User: The target is a Saposin B-type domain-containing protein from Elapidae.

Target sequence: PHLVCDICKKVVQLAENMVENNNTEEQIIHQMVNVCYMLPHEVIPQCRDFVNSYGMAVLIMLLDATKPESVCIRFHFCPEDVSLSTSRCSYLFYIFCL

Starting nanobody, numbered sequentially like the target: QVQLQESGGGLVQAGGSLRLSCAASRSIDDLSAINWYRQPPGMQRELVATIFPGDVTDYADSVKGRFTISRDRARNTVYLQMNSLKPEDTGVYYCNARVLGRRNARLKDYWGQGTQVTVSS

Here is the predicted structure of the unmutated complex.
Amino acid sequence: PHLVCDICKKVVQLAENMVENNNTEEQIIHQMVNVCYMLPHEVIPQCRDFVNSYGMAVLIMLLDATKPESVCIRFHFCPEDVSLSTSRCSYLFYIFCL
Amino acid sequence: QVQLQESGGGLVQAGGSLRLSCAASRSIDDLSAINWYRQPPGMQRELVATIFPGDVTDYADSVKGRFTISRDRARNTVYLQMNSLKPEDTGVYYCNARVLGRRNARLKDYWGQGTQVTVSS
Repeated sequence: PHLVCDICKKVVQLAENMVENNNTEEQIIHQMVNVCYMLPHEVIPQCRDFVNSYGMAVLIMLLDATKPESVCIRFHFCPEDVSLSTSRCSYLFYIFCL
Repeated sequence: QVQLQESGGGLVQAGGSLRLSCAASRSIDDLSAINWYRQPPGMQRELVATIFPGDVTDYADSVKGRFTISRDRARNTVYLQMNSLKPEDTGVYYCNARVLGRRNARLKDYWGQGTQVTVSS
């Protein structure tokens, strides 16, 4: 299904938190790898491959102020949901439109 | 320090093609995003294409399907292949590297001097 999308989202969430806390690049990449080992055993290799290939790109996008929710879409790991997101959202934009 | 040198610009007829090159003075593949920007006459500089570590690419809507960014790691060079050129693609094209510092998570900008692309109708 959307395994790589889910991996990407978890890595982005970790990286965002660590950037906000002034961690170094090495600390952030190291923790991205460590997060993979918290996942079910059968998905660890895919998570490690993701971080090895794309962890630095994630970090650069976040430092360039890319919205965290947009990172995985820009990589094309998650589906783009532009047409649905949308114009109908009201006071509770971010909660109910996700 | 990183020095960037663009090349490959010139005059071309509409519908034609050019390939721009951005040579870096040292390898920065794993620590940088490489951008191509352009500045049309009398307008502000705009982002055209980006290549990230892992060879993830992204394009401005106005050039999708016509332009391709790629790299040759052995030569420390990033390319912008521009096909189906239009007069509105005219401008100075700049290579930009946003390089991640190793001591802290900050990005440093390095810019080339630009190469002129002119597309005649």

Model: All structures and changes in binding here are computed by a model, not measured.

User: The first candidate is R98Y. The binder's R98, in CDR3, forms a salt bridge with target D64. What does tyrosine do?

Model: It is predicted to impair binding severely, and the model finds no reliable pose. Tyrosine has no positive charge to offer D64, which probably explains the loss. The starting design remains the parent.

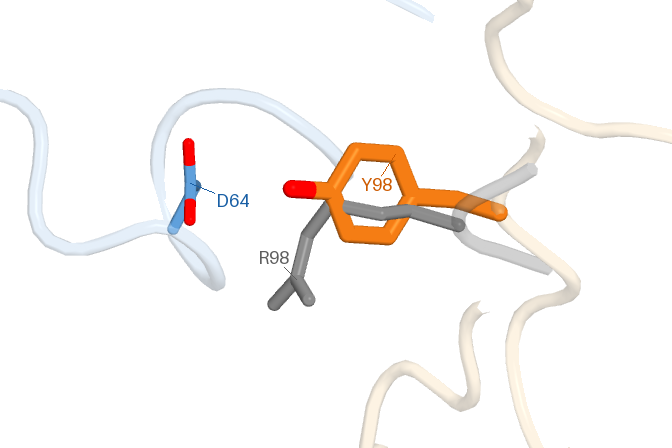
R98Y beside target D64, with the old side chain in gray, the new one in orange and target residues in blue. Here and below, any dashes link polar atoms that lie close in one sampled model; some don't hold up in repeat predictions, and the text doesn't count them.

User: What about R106G? This CDR3 arginine only grazes target L63.

Model: Predicted affinity decreases sharply, and the binder's placement becomes uncertain. So faint a contact doesn't explain that, though glycine may make the loop too flexible.

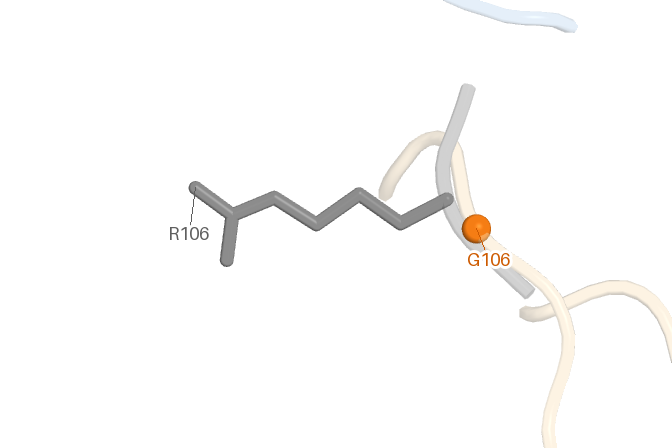
R106G, with no target residue near enough to be drawn.

User: Next door, L107 rests against target I60, L63 and D64. How does L107F fare?

Model: The swap is predicted to be very damaging, leaving no dependable pose. Phenylalanine is also hydrophobic, but its rigid ring may be too bulky for this spot on the target helix.

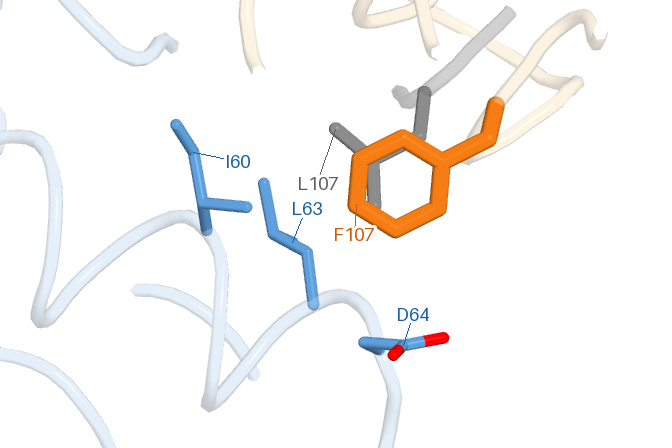
L107F with target I60, L63 and D64.

User: In CDR2, F52 lies against target A57, I60 and M61. And F52L?

Model: It is predicted to be very harmful, and the complex can't be modelled with confidence. Leucine probably covers less of this nonpolar patch than the flat ring does.

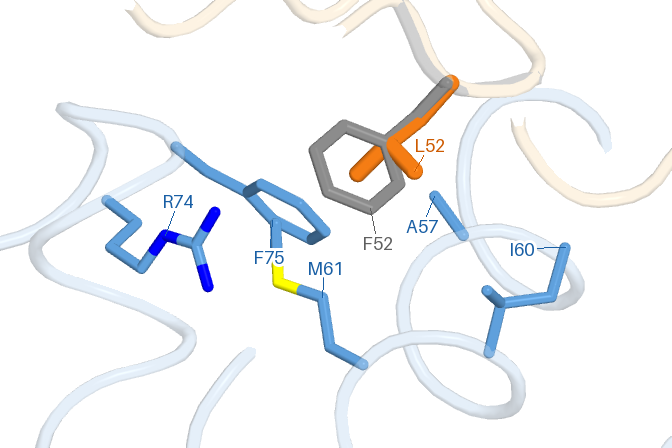
F52L laid onto the parent's pose, with target A57, I60, M61, R74 and F75.

User: R102 in CDR3 makes a salt bridge with target E26. What happens with R102P?

Model: Proline is predicted to be tolerated, with essentially no change. It makes no lasting contact, and the binder's L100 loses touch with target L59. The E26 bridge therefore seems dispensable. With nothing gained, the parent keeps R102.

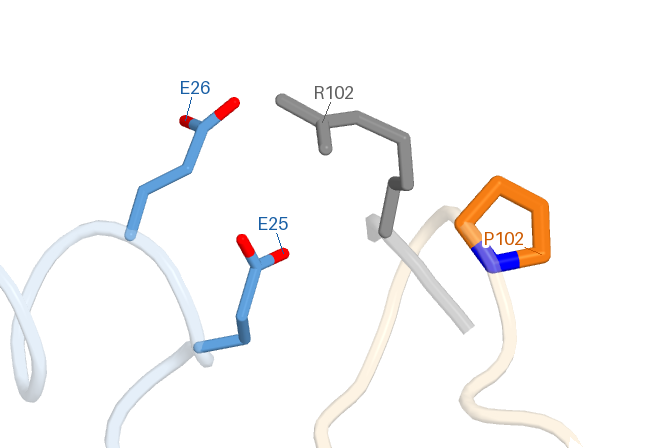
R102P with target E25 and E26.

User: Back to R98 and its bridge to target D64. How about R98N?

Model: Predicted affinity decreases steeply, with no trustworthy pose. Asparagine is polar but short and neutral, so it likely can't replace arginine's reach and charge.

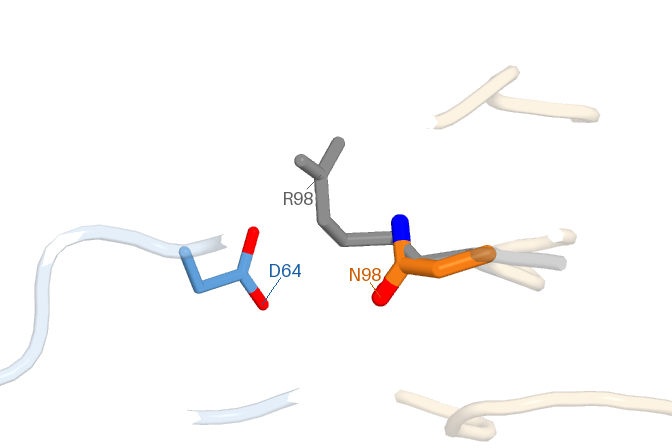
R98N laid onto the parent's pose, with target D64.

User: R103 in CDR3 has no consistent contact with the target. What does R103E do?

Model: It is predicted to impair binding greatly, and no clear pose emerges. There is no lost contact to blame, but this loop runs near the target's acidic E25 and E26, which may repel a glutamate.

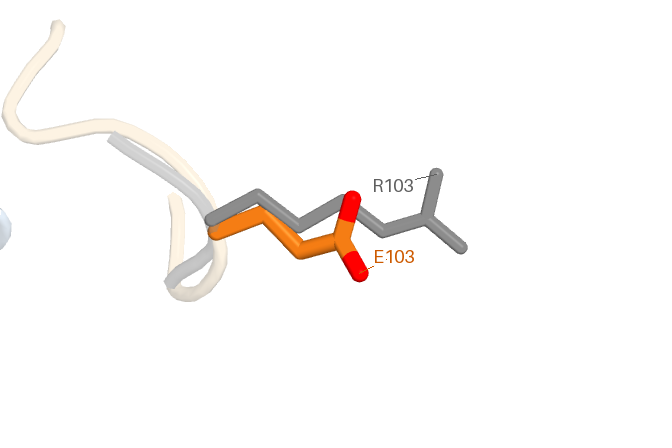
R103E, with no target residue near enough to be drawn.

User: D58 in CDR2 forms a salt bridge with target R74. What about D58G?

Model: This is predicted to be highly damaging, and the model can't settle on a binding position. Glycine leaves R74 without its acidic partner, the likely cause.

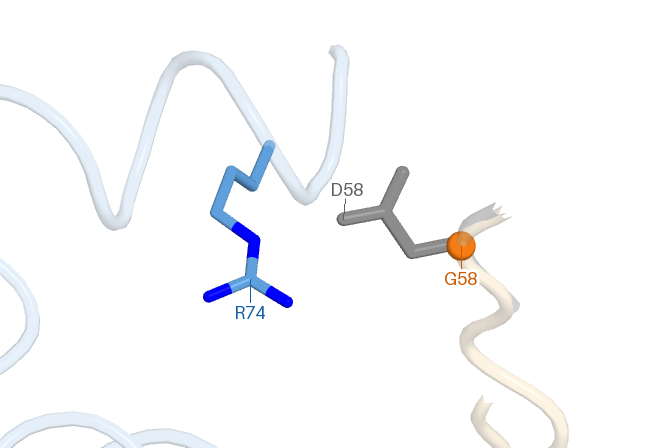
D58G laid onto the parent's pose, with target R74.

User: And D58Y, at that same bridge to target R74?

Model: Tyrosine is predicted to be harmful, though less so than glycine, and the pose is again uncertain. A ring can lie against arginine, but that apparently doesn't make up for the missing charge.

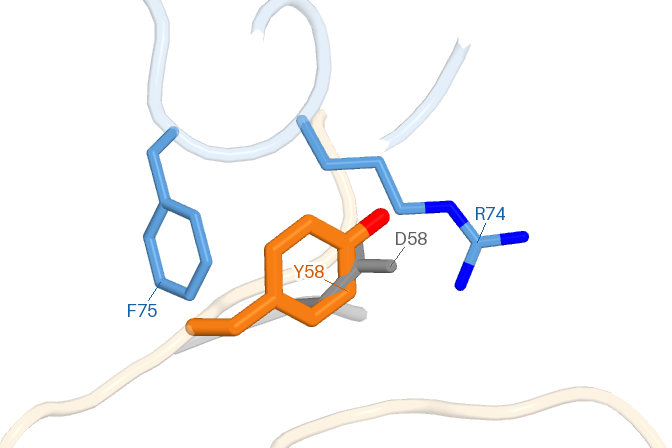
D58Y with target R74 and F75.

User: How does R98W do in place of the arginine paired with target D64?

Model: Predicted affinity decreases drastically, with no credible pose. Tyrosine, asparagine and tryptophan differ in size but are all neutral, which points to the positive charge as what matters.

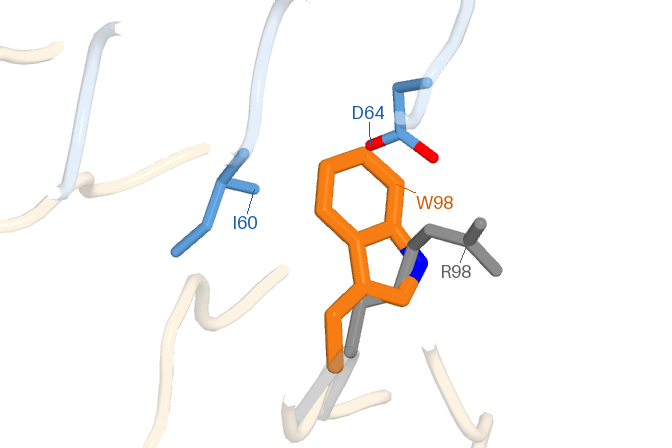
R98W laid onto the parent's pose, with target I60 and D64.

User: The binder's V56, in CDR2, sits against target Y54 and F75. What about V56L?

Model: It is predicted to improve binding. Leucine keeps those contacts and also reaches target F77, so the longer side chain probably buries more of this aromatic cluster. This candidate becomes the parent.

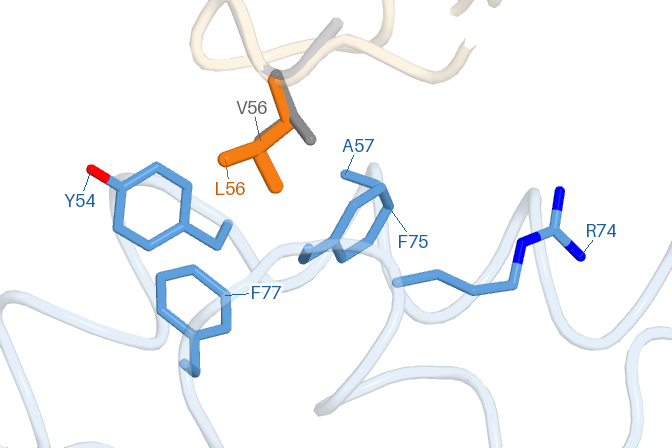
V56L with target Y54, A57, R74, F75 and F77.

User: The binder's neighboring T57 just brushes target R74. What does T57W do?

Model: The swap is predicted to be harmless, with no real gain. Tryptophan leans on target H76, but that contact may be too peripheral to add much. The parent keeps T57.

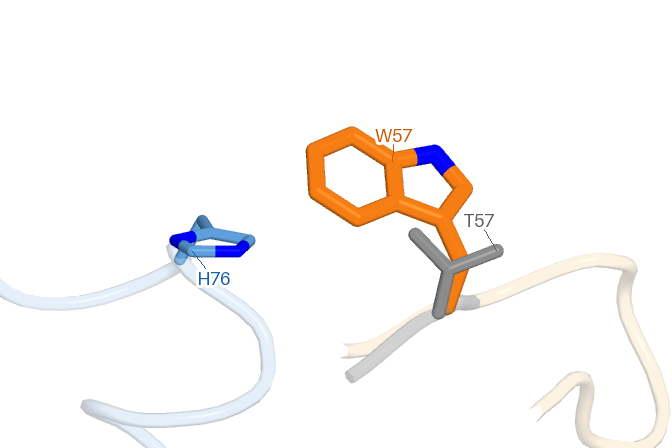
T57W with target H76.

User: In this parent, L107 touches target I60 and L63. How does L107A fare?

Model: Predicted affinity decreases. Alanine makes no stable contact, and the binder's A105 loses target L63, although its A33 and L100 now meet target I60. Taken with L107F, this suggests a site sized for leucine, which alanine underfills and phenylalanine crowds.

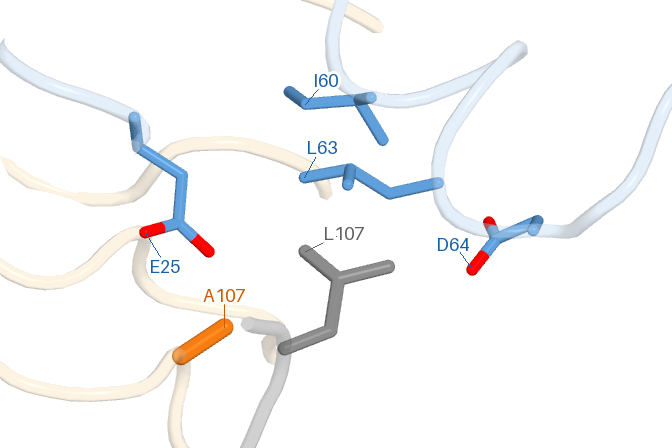
L107A with target E25, I60, L63 and D64.

User: L31 in CDR1 lies against target M56. What happens with L31R?

Model: Arginine is predicted to be advantageous. It trades the M56 contact for a salt bridge with target E25, and pairing with that acid seems worth more than the nonpolar contact. The parent now carries L31R+V56L.

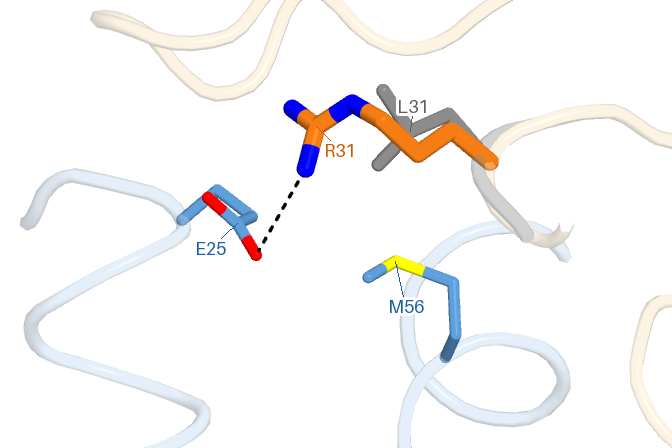
L31R with target E25 and M56.

User: In this parent, R103 makes faint contact with target T24. What about R103G?

Model: Predicted affinity increases. The backbone of G103 forms a hydrogen bond to target E25, perhaps because glycine lets the loop bend into place. That fits the earlier R103E result if arginine is dispensable here but an acid is repelled. The parent becomes L31R+V56L+R103G.

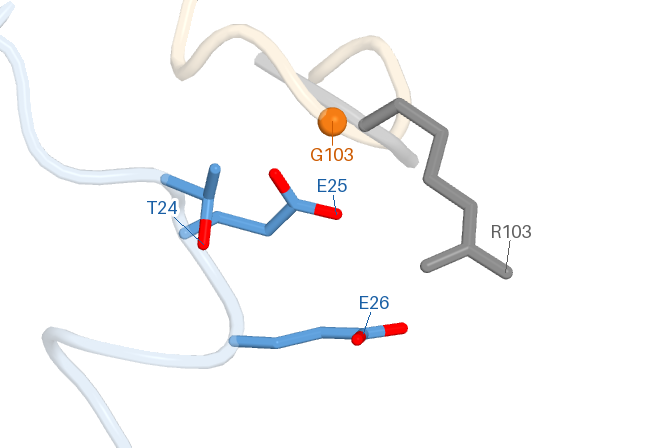
R103G with target T24, E25 and E26.

User: D58 still bridges to target R74. How does D58Y do on this parent?

Model: It is predicted to impair binding heavily. Tyrosine rests against R74, but the salt bridge is gone. Elsewhere, the binder's R98 no longer presses against target D64 and its L100 loses target L59, while its L107 gains D64. Every replacement tried for D58 suggests that R74 needs a negative partner.

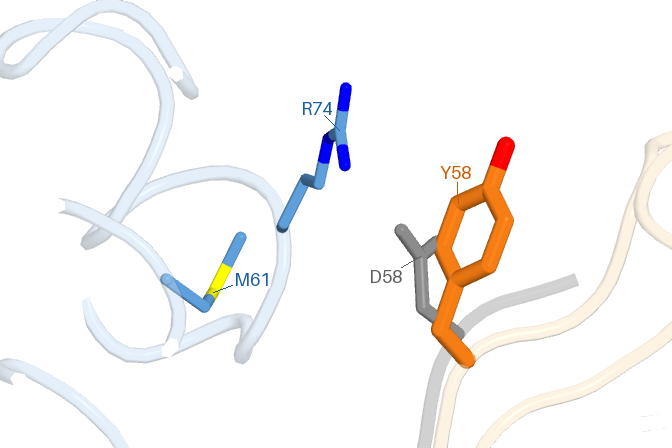
D58Y with target M61 and R74.

User: The binder's P53, in CDR2, nestles against target M56, A57 and I60. And P53E?

Model: Glutamate is predicted to be very damaging. It touches target S53, Y54 and M56 and hydrogen-bonds to the backbone of target M56 and A57, but loses I60. Burying a charge on this largely nonpolar surface probably costs more than those bonds return, and proline's rigidity may be missed too.

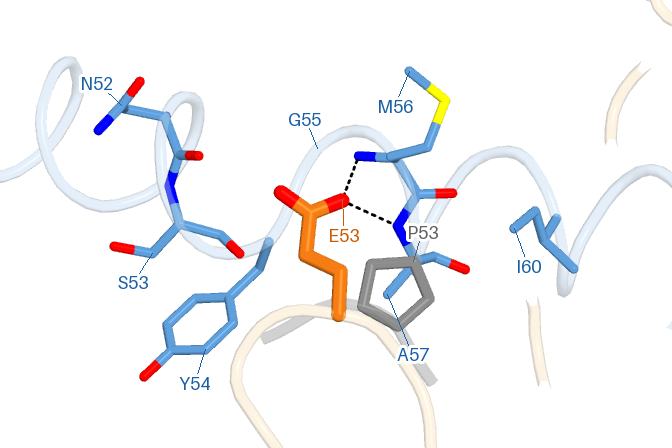
P53E with target N52, S53, Y54, G55, M56, A57 and I60.

User: G101 in CDR3 skims target E25. What does G101V do?

Model: Predicted affinity is about unchanged. Valine also only skims E25, and the binder's L100 loses target L59. The added side chain seems to find nothing useful to hold, so the parent keeps G101.

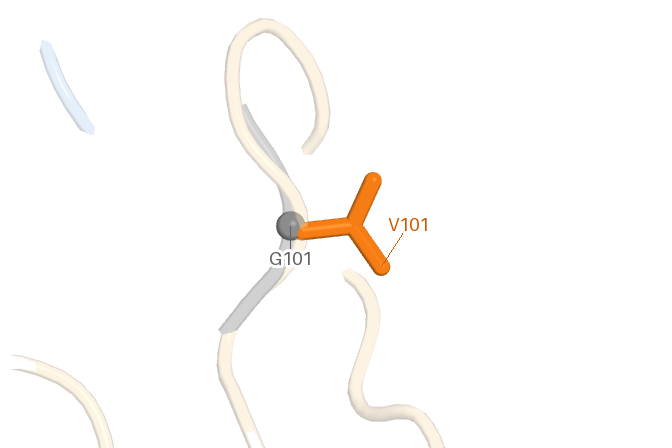
G101V, with no target residue near enough to be drawn.

User: Which design is best overall?

Model: L31R+V56L+R103G is predicted to improve binding greatly over the start, and its interface is modelled with confidence.

Final sequence: QVQLQESGGGLVQAGGSLRLSCAASRSIDDRSAINWYRQPPGMQRELVATIFPGDLTDYADSVKGRFTISRDRARNTVYLQMNSLKPEDTGVYYCNARVLGRGNARLKDYWGQGTQVTVSS

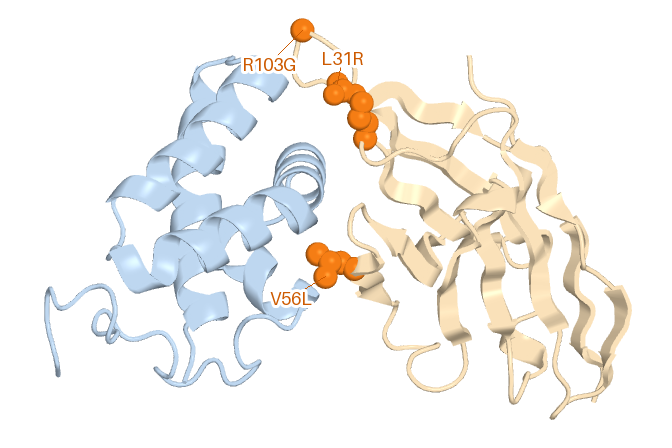
The final complex, with the target in pale blue, the binder in pale orange and side chains that differ from the start as orange spheres.

User: What does this target want from a binder?

Model: The predictions favor a close nonpolar fit flanked by matched charges. In the binder's CDR2, the ring of F52 covers target A57, I60, M61 and F75, compact P53 meets target M56, A57 and I60, and L56 reaches target Y54, F75 and F77. In CDR3, L107 suits target I60 and L63. The binder's L100 also touches target E25, M56 and L59, and its A105 touches target T24 and E25, though neither is tested by a swap.

Around that core, the predictions favor arginine at binder position 98 for target D64, aspartate at 58 for target R74, and arginine at 31 for target E25. Glycine at binder position 103 lets the backbone bond to E25 as well.

On the binder, they disfavor neutral residues at 58 or 98, glutamate at 53 or 103, leucine at 52, and a ring or alanine at 107. Glycine at 106 is also disfavored, for reasons the contacts leave unclear. Positions 57, 101 and 102 each accept the swap tried, with no predicted gain.